# Changes to a minibinder against an Aspergillus thioesterase domain-containing protein

Target, thioesterase domain-containing protein: MSRQEHLIDFDPYPWCRQVISSPAWRPLTTRSTSTNRLFTETLWTDVTIRAHASFYKPPTAAPPTKTGGEVRLLVSLGAGLDGHPGYCHGGMLALIFDDTIHELVEMELKEAAVTATLNVSYRRPVATPAVVLCRVWSDKEPVGRKWVVRATIEDGFGGVFAECESLVVKRRKEGL

Starting binder: MKLIAEIFKTKKGKYYVKAYEEDAKNKKHGPPIFLKNKKELEEYLERIKEYYPDAEIIEREKK

Structure prediction before any mutation:
């Protein structure tokens, strides 16, 4: 695919190579289906999402133990995603959050689920072009059908551009 | 490889930093991180040095 030529965009960033080369981070292929056409076709161009790669780290048993695993998305963003000139549209960051949260949901819940809320706090602008890291995790177990999931978009050195808290709800079979 | 962290000072006395590996291709694919004061800058640089003790810190001034 021609977009694999843009994977070189990750080369300047050791935090990208660290995830790519680490056996602790399992590569995900969940975005290649027809059900995610927006991310895998419409917005995957030379000037929009130029490259992306997602990875999953399952929870460890050793203390301190997180309640769930973590997903990391590496993504290269072009100026075709600008809202204000020179800066990635805030709505695009929300799209990245929602899409990446559902990768964690797929890996951990194994049930159909939907986003009930997506609460985004914008802390710093993302000047384009940009390589950014989206991290998704949860500090909590599901409670009934509800699961609170957290995410950040950051520069891989701990500089935070945006934060998200999402409520995800499992679908239940209807009773009689 | 050596990490480069370039510090820029804005007109309002705020900062931004660009960090990348020396000699890497495509390093123009930022983004810079904007920091509101010296305290945030120092905390950010401390985090970089924690993981990359050999990082070169460069102060850029365009006065």
């Amino acid at each position: 695919m021609s977009r694999q030529e843009h994977l070189i965009d990750f080369d300047p960033y050791p935090w990208c190579r660290q995830v790519i080369s680490s056996p602790a981070w399992r590569p995900l292929t969940t975005r290649s289906t027809s059900t995610n056409r927006l991310f895998t076709e419409t917005l995957w161009t030379d000037v929009t999402i130029r490259a992306h790669a997602s990875f999953y780290k399952p929870p460890t048993a050793a203390p301190p133990t997180k309640t769930g695993g973590e997903v990391r998305l590496l993504v290269s963003l072009g100026a075709g995603l600008d809202g204000h000139p020179g800066y990635c549209h805030g709505g695009m960051l929300a799209l990245i959050f929602d899409d990446t949260i559902h990768e964690l949901v797929e890996m951990e819940l194994k049930e159909a689920a939907v986003t009930a809320t997506l609460n985004v706090s914008y802390r710093r602008p993302v000047a384009t072009p940009a390589v950014v890291l989206c991290r998704v995790w949860s500090d909590k177990e599901p409670v009934g059908r509800k699961w609170v999931v957290r995410a950040t978009i950051e520069d891989g050195f701990g500089g935070v551009f945006a934060e998200c808290e999402s409520l995800v709800v499992k679908r239940r079979k209807e009773g009689l | 490889m050596k990490l480069i962290a370039e510090i820029f000072k804005t007109k309002k006395g705020k900062y931004y930093v660009k960090a990348y590996e020396e000699d890497a291709k495509n390093k123009k694919h930022g983004p810079p991180i904007f920091l509101k004061n010296k305290k945030e800058l120092e905390e950010y640089l401390e985090r970089i040095k924690e993981y990359y003790p050999d990082a070169e810190i460069i102060e850029r001034e365009k006065k």

All structures and changes in binding described here are computed predictions, not measurements.

## Design 1: glycine in place of His29, alanine in place of Pro32, leucine in place of Ile33

Under these changes, predicted binding is better than the starting binder's, and this design becomes the current lead. Leu33 keeps isoleucine's contacts with target Arg124, Gly159 and Phe161. The smaller loop residues give up most of their contacts, while neighbouring Pro31 trades target Ala130 for Tyr13 and Asp155. A more flexible loop may settle better, though no change is tested alone.

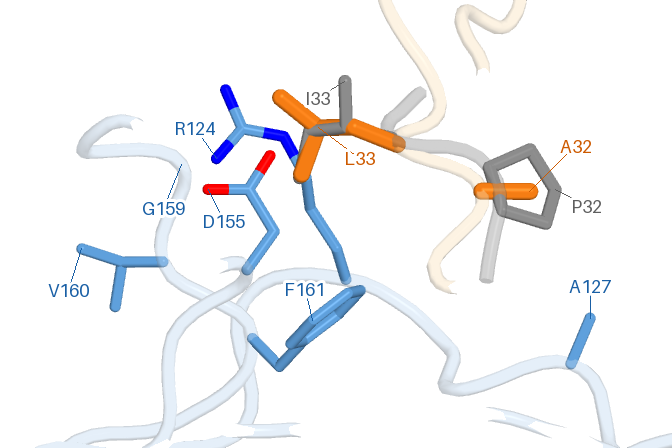
Leucine in place of Ile33 and alanine in place of Pro32 (old side chains gray, new orange), with target Arg124, Ala127 and Phe161 (blue). Only one of the repeated predictions is pictured each time, with dashes for its possible hydrogen bonds; the text goes by what most predictions agree on, which may be fewer bonds.

## Design 2: isoleucine in place of Leu3, glutamine in place of Ile48

Per the model, binding moves neither up nor down appreciably, so the current lead stays. Strand residue 3 loses target Phe157, while Gln48, on the helix, still touches that residue and adds a hydrogen bond to its backbone. The binder shifts, and gains and losses may cancel.

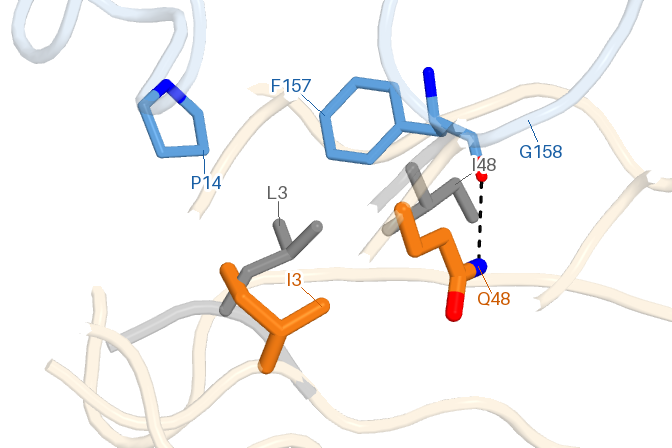
Isoleucine in place of Leu3 and glutamine in place of Ile48, overlaid on the new pose, with target Pro14 and Phe157.

## Design 3: histidine in place of Leu3, asparagine in place of Glu21

These changes may render the binder far less potent than the current lead, and the prediction finds no reliable placement. In the lead, Leu3 covers target Pro14 and Phe157, and Glu21, also on a strand, pairs with target Arg17. Histidine may suit that nonpolar patch poorly, and asparagine cannot form the salt bridge.

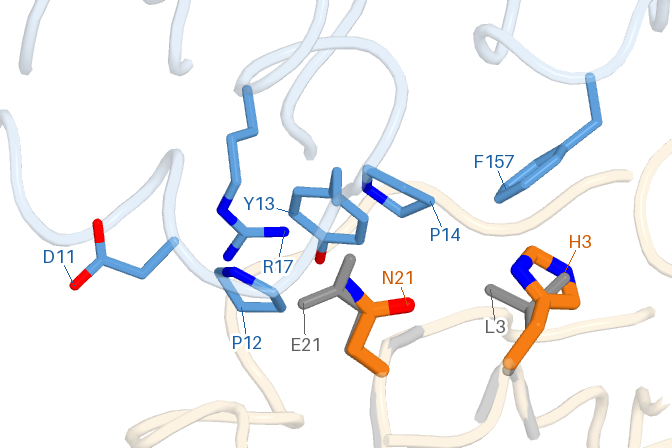
Asparagine in place of Glu21 and histidine in place of Leu3, overlaid on the earlier pose, with target Pro14, Arg17 and Phe157.

## Design 4: isoleucine in place of Ala19, glutamine in place of Glu21, asparagine in place of Tyr44

It seems from the model that this variant binds far less strongly than the current lead, with no dependable pose. Residue 19 grows beside target Phe157, the charge facing target Arg17 disappears, and the helix loses a ring that hydrogen-bonds to target Asp155. Any of these could be responsible.

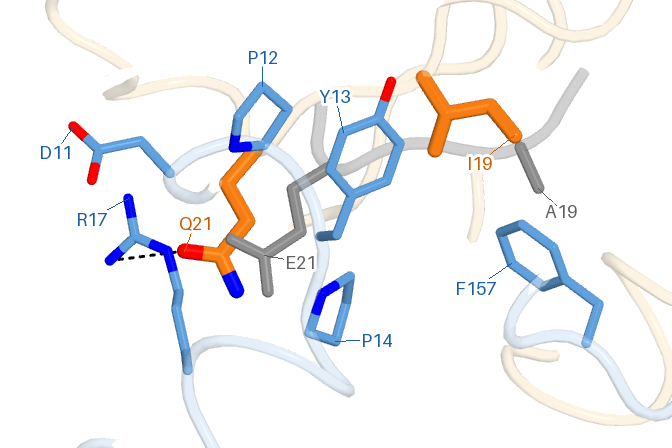
Glutamine in place of Glu21 and isoleucine in place of Ala19, with target Arg17 and Phe157.

## Design 5: isoleucine in place of Ala19, glycine in place of Lys28

The model says this pair strengthens the interface, and both changes are carried forward. Ile19, on the second strand, offers target Phe157 more nonpolar surface than alanine, which plausibly helps. Gly28 grazes target Tyr13, where lysine has no steady partner. Binder Met1 and Tyr51 also gain contacts with target Pro14 and Phe157, respectively.

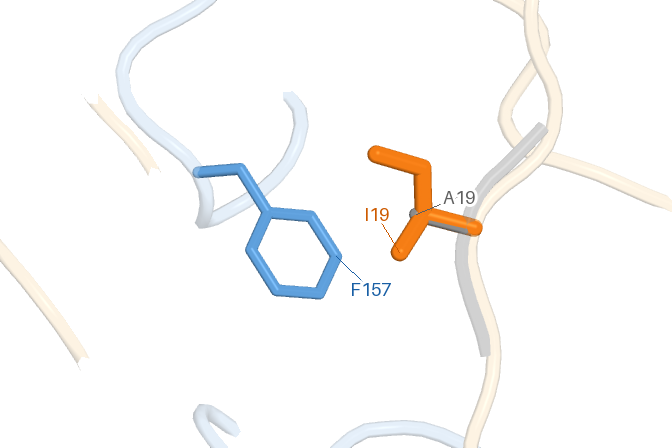
Isoleucine in place of Ala19, with target Phe157.

## Design 6: arginine in place of Pro31, methionine in place of Leu33, valine in place of Ile48

With the current lead as the baseline, these changes sharply lower predicted affinity. Arg31 hydrogen-bonds to the backbone of target Asp155 but abandons target Tyr13 and Val131, and binder Gly30 loses its bond to that tyrosine. Met33 and Val48 retain the earlier contacts, hinting that proline's hold on the loop's shape matters.

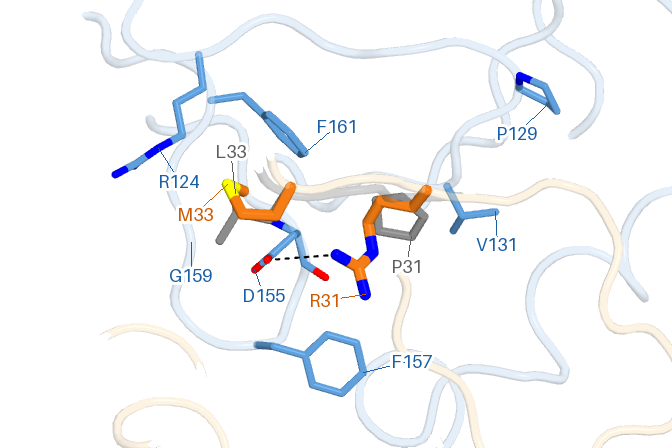
Arginine in place of Pro31 and methionine in place of Leu33, with target Val131, Asp155 and Phe161.

## Design 7: valine in place of Leu33, asparagine in place of Glu40, tryptophan in place of Tyr44

Under these changes, predicted binding is far worse, and the binder's position is uncertain. Valine shortens the side chain against target Phe161, asparagine removes the charge paired with target Arg124, and bulkier tryptophan lacks the hydroxyl offered to target Asp155. Each could contribute.

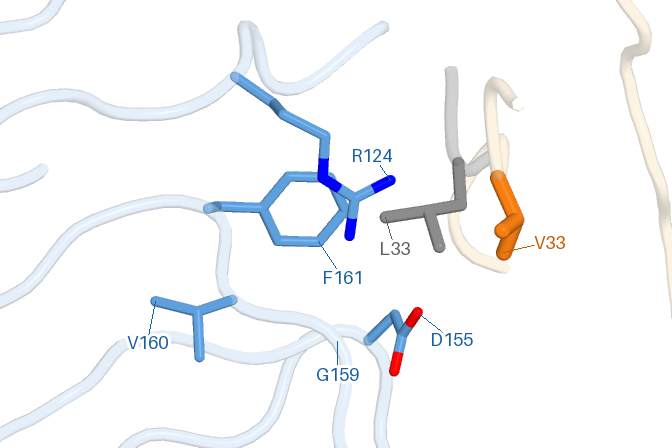
Valine in place of Leu33, with target Arg124, Gly159 and Phe161.

## Design 8: lysine in place of Met1, leucine in place of Ala32, alanine in place of Tyr52

Per the model, binding moves steeply downward from the current lead, leaving no trustworthy complex. In the lead, loop residue Tyr52 engages target Pro14, Trp15, Gln18 and Phe157, whereas Met1 touches only target Pro14 and Ala32 hardly participates. Removing the tyrosine ring is the likeliest cause, although it is not isolated.

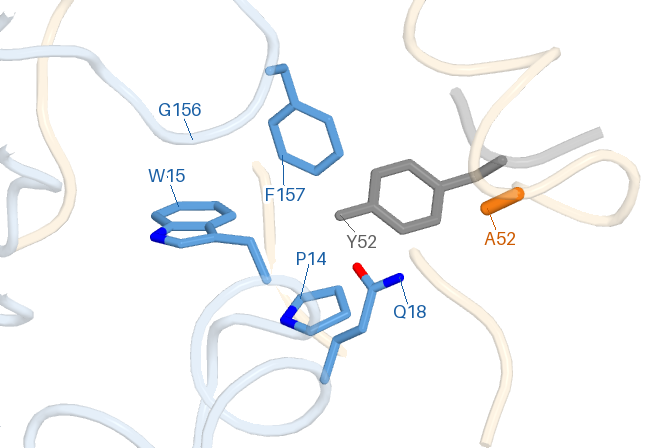
Alanine in place of Tyr52, with target Pro14, Gln18 and Phe157.

## Design 9: valine in place of Leu3, asparagine in place of Tyr20, phenylalanine in place of Ile48

By prediction, this set may render the binder much less potent than the current lead. No clear pose emerges. Smaller strand residues could uncover target Pro14 and Pro12, which Leu3 and Tyr20 respectively touch, while Phe48 might crowd target Phe157.

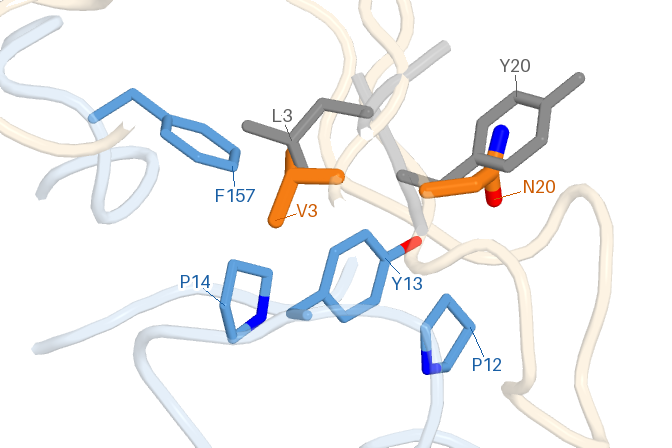
Valine in place of Leu3 and asparagine in place of Tyr20, overlaid on the earlier pose, with target Pro12 and Pro14.

## Design 10: alanine in place of Tyr20, tyrosine in place of Glu21, glutamine in place of Tyr52

It seems that this variant, as modelled, binds far less strongly than the current lead. Ala20 lets go of target Pro12. Tyr21 lies along target Pro12, Tyr13 and Pro14, but lacks glutamate's salt bridge and backbone-to-backbone bond. Gln52 only brushes the target, again suggesting that the ring at this position matters.

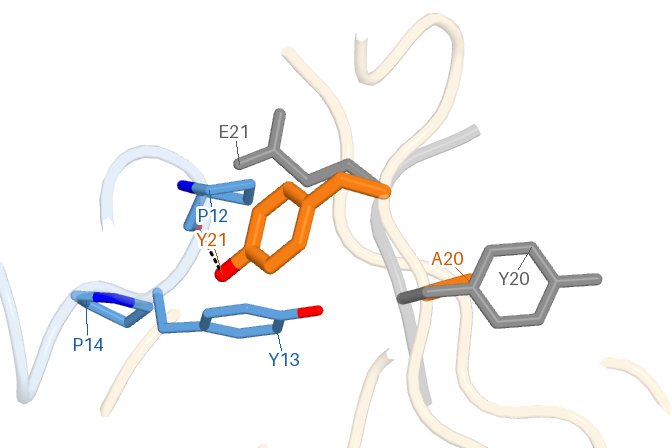
Tyrosine in place of Glu21 and alanine in place of Tyr20, overlaid on the new pose, with target Pro12, Tyr13 and Pro14.

## Design 11: phenylalanine in place of Glu21, valine in place of Ile48

The model says these changes leave the interface about as strong, and the current lead stands. Phe21 preserves the backbone bond to target Pro12 and adds packing against target Tyr13 and Arg17, perhaps offsetting the lost salt bridge. Val48 still meets target Phe157, making it an unlikely sole cause of the drop in design 6.

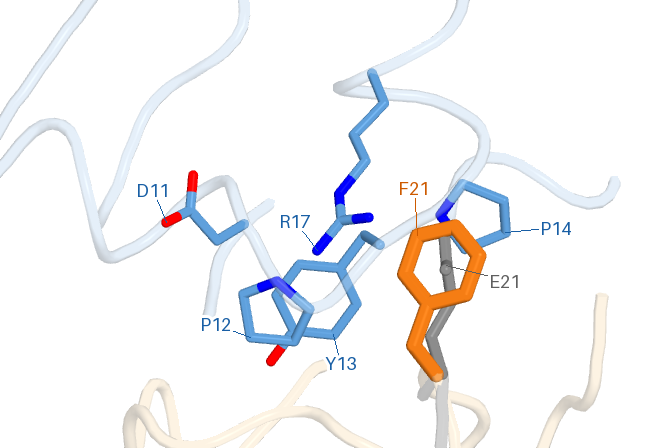
Phenylalanine in place of Glu21, with target Pro12, Tyr13 and Arg17.

## Design 12: leucine in place of Ile19, glutamine in place of Glu21, serine in place of Arg47

Against the current lead, this combination greatly lowers computed affinity and yields no reliable pose. Leucine reshapes the surface facing target Phe157, and serine is probably too short for arginine's bond to the backbone of target Gly158. Glutamine forfeits the salt bridge without offering a ring in return.

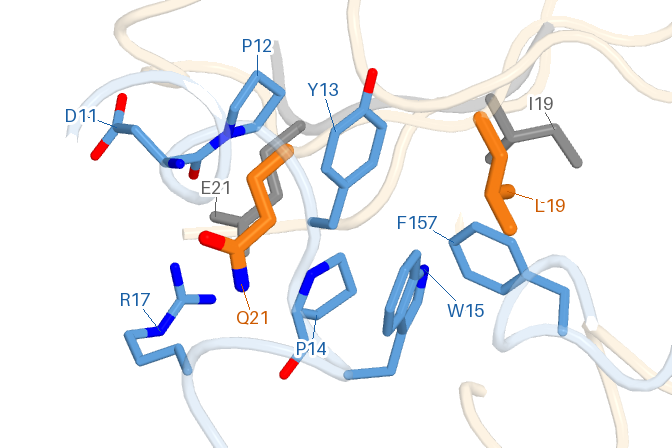
Glutamine in place of Glu21 and leucine in place of Ile19, overlaid on the earlier pose, with target Arg17 and Phe157.

## Design 13: threonine in place of Ala24, glutamate in place of Ile48

Under this pair, predicted binding is far worse, with no convincing placement. Glutamine and valine appear tolerated at position 48, so the trouble may be a negative charge against nonpolar target Phe157. Threonine could also crowd target Pro12, where the lead's small Ala24 rests.

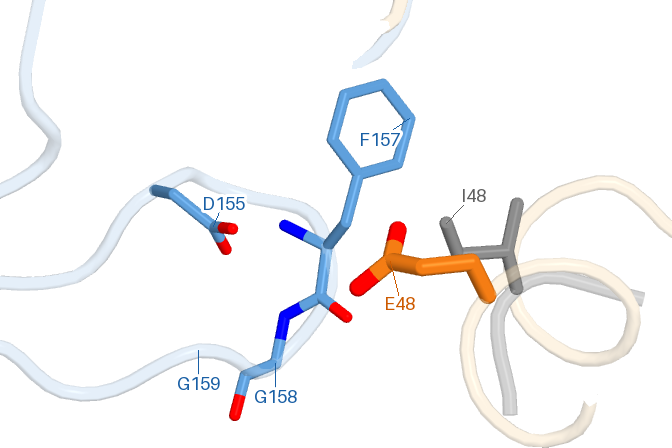
Glutamate in place of Ile48, overlaid on the earlier pose, with target Asp155 and Phe157.

## Design 14: asparagine in place of Lys25, tryptophan in place of Phe34

Per the model, binding stays roughly level with the current lead, and neither change is kept. Trp34, on the third strand, reproduces phenylalanine's packing against target Pro125 and its backbone bond to target Arg124. The binder loop loses hydrogen bonds to target Asp9 and Asp11 with little apparent net cost.

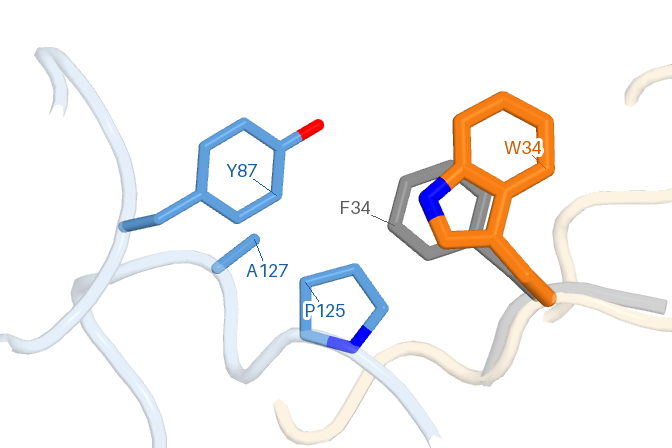
Tryptophan in place of Phe34, with target Tyr87 and Pro125.

## Design 15: lysine in place of Asn26, alanine in place of Gly30, tyrosine in place of Ala55

These changes are predicted to render the binder more potent, and it becomes the current lead. Lys26 turns a hydrogen bond with target Asp9 into a salt bridge, despite the like charge of target Arg50 nearby. Ala30 gains packing against target Tyr13 but loses a backbone bond to target Pro129. Unlike alanine, Tyr55 reaches target Pro14 and hydrogen-bonds to target Arg17. All three loop changes could contribute.

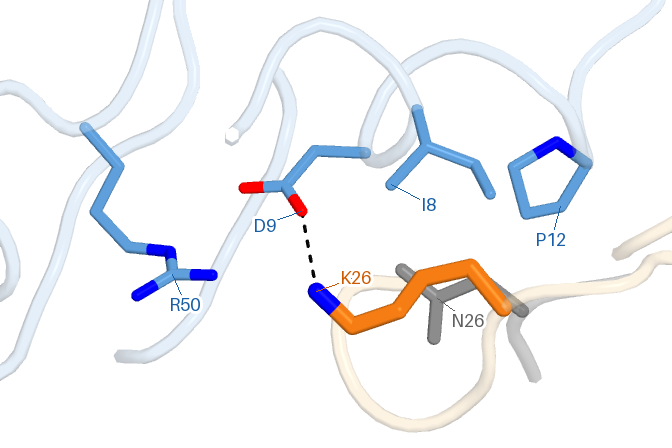
Lysine in place of Asn26, with target Ile8, Asp9 and Arg50.

## Design 16: tryptophan in place of Glu21, methionine in place of Lys25, arginine in place of Glu40

It seems from the prediction that this variant binds far less strongly than the current lead, and its pose is unresolved. The glutamates paired with target Arg17 and Arg124 both disappear, and Arg40 may repel the latter. Lys25 holds target Asp11 through its backbone, so methionine is a less obvious culprit.

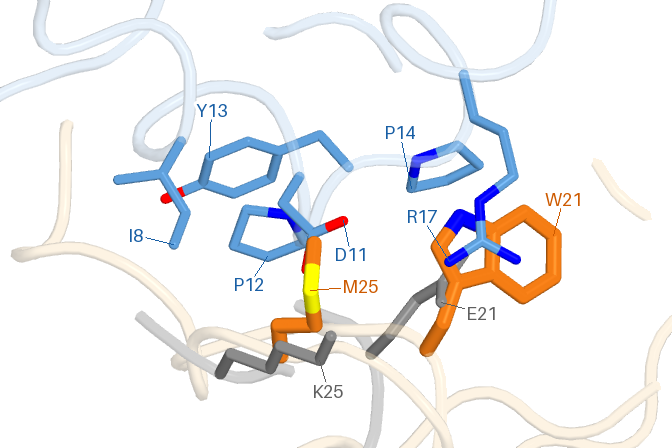
Tryptophan in place of Glu21 and methionine in place of Lys25, with target Asp11, Pro12 and Arg17.

## Design 17: glutamine in place of Leu33, tyrosine in place of Phe34, leucine in place of Tyr55

The model says this set greatly weakens the interface, and it cannot place the binder reliably. Polar glutamine may fit poorly against target Phe161, and leucine cannot reproduce tyrosine's hydrogen bond to target Arg17. Tyr34 seems less suspect, since another aromatic side chain is tolerated there.

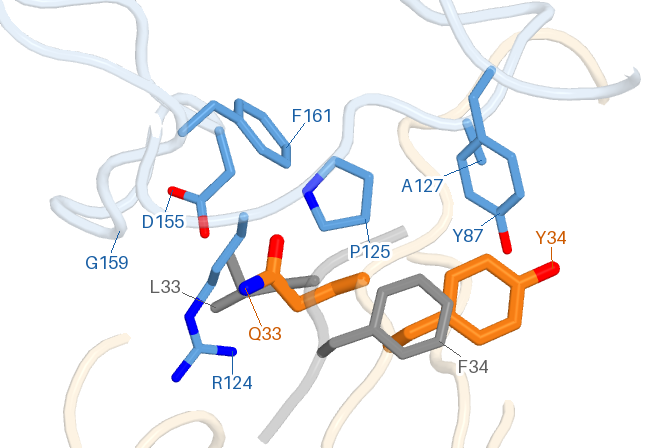
Glutamine in place of Leu33 and tyrosine in place of Phe34, with target Arg124, Pro125 and Phe161.

## Design 18: leucine in place of Glu40, methionine in place of Tyr44

With the current lead as the baseline, this pair sharply lowers predicted affinity. Neither new helix residue keeps a steady contact, so the salt bridge to target Arg124 goes, along with tyrosine's hold on target Asp155 and Phe157. These charged target residues appear to need polar partners, which nonpolar side chains cannot replace.

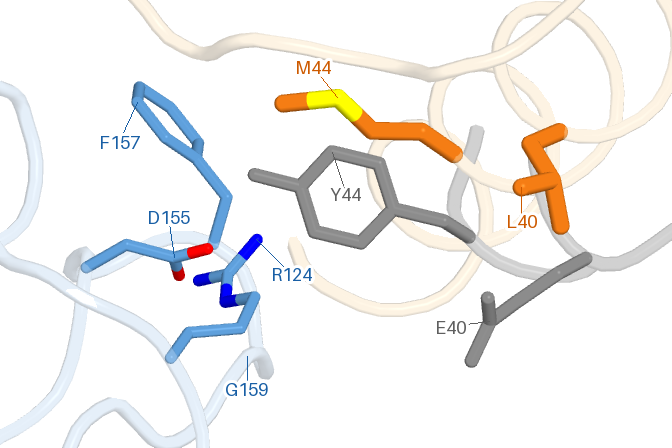
Methionine in place of Tyr44 and leucine in place of Glu40, with target Arg124, Asp155 and Phe157.

## Design 19: asparagine in place of Ile19, valine in place of Gly29, tryptophan in place of Phe34

Under these changes, predicted binding is far worse than the current lead's, without a credible pose. Trp34 is tolerated in design 14, which points toward the other two. Asparagine puts an amide beside target Phe157, and branched valine may distort the loop backbone that bonds to target Tyr13 and Val131.

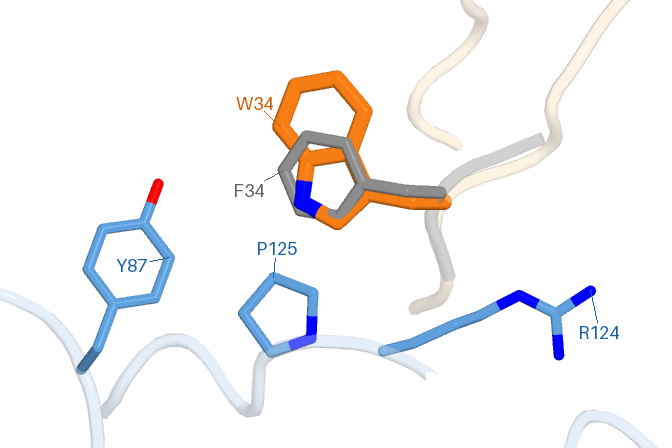
Tryptophan in place of Phe34, overlaid on the earlier pose, with target Tyr87, Arg124 and Pro125.

## The final binder and what the predictions favor

Design 15 is the best overall and is predicted to bind far better than the starting binder, with a confidently modelled interface. It combines the changes of designs 1, 5 and 15.

Final binder: MKLIAEIFKTKKGKYYVKIYEEDAKKKGGAPALFLKNKKELEEYLERIKEYYPDYEIIEREKK

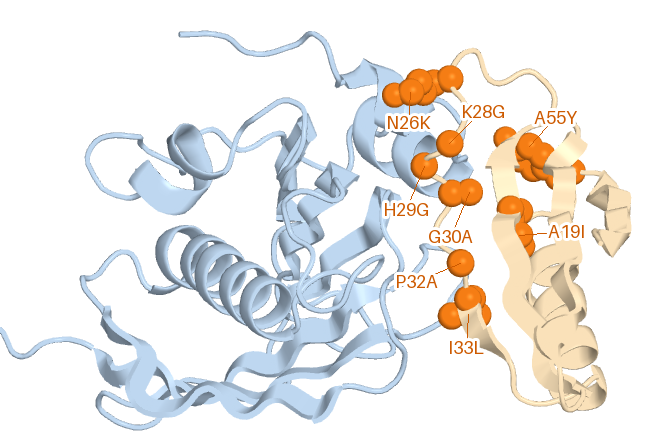
The final complex, with the target pale blue, the binder pale orange and side chains that differ from the start as orange spheres.

Because changes come in groups, preferences at single positions remain inferences. The predictions favor nonpolar and aromatic cover over target Pro14 and Phe157, supplied by binder Leu3, Ile19, Ile48, Tyr52 and Tyr55. They also favor binder Pro31 and Leu33 against target Phe161, an aromatic residue 34 against target Pro125, and small residues at 29 and 30, whose backbone bonds to the target.

Around this core, the favored pairs are binder Lys26 with target Asp9, binder Glu40 with target Arg124, and binder Tyr44 with target Asp155. Binder position 21 accepts glutamate or phenylalanine, both preserving the backbone bond to target Pro12. The predictions argue against negative charge at binder position 48, polar residues at 3, 19 or 33, replacing Pro31 or Tyr52, and stripping the helix of Glu40 and Tyr44.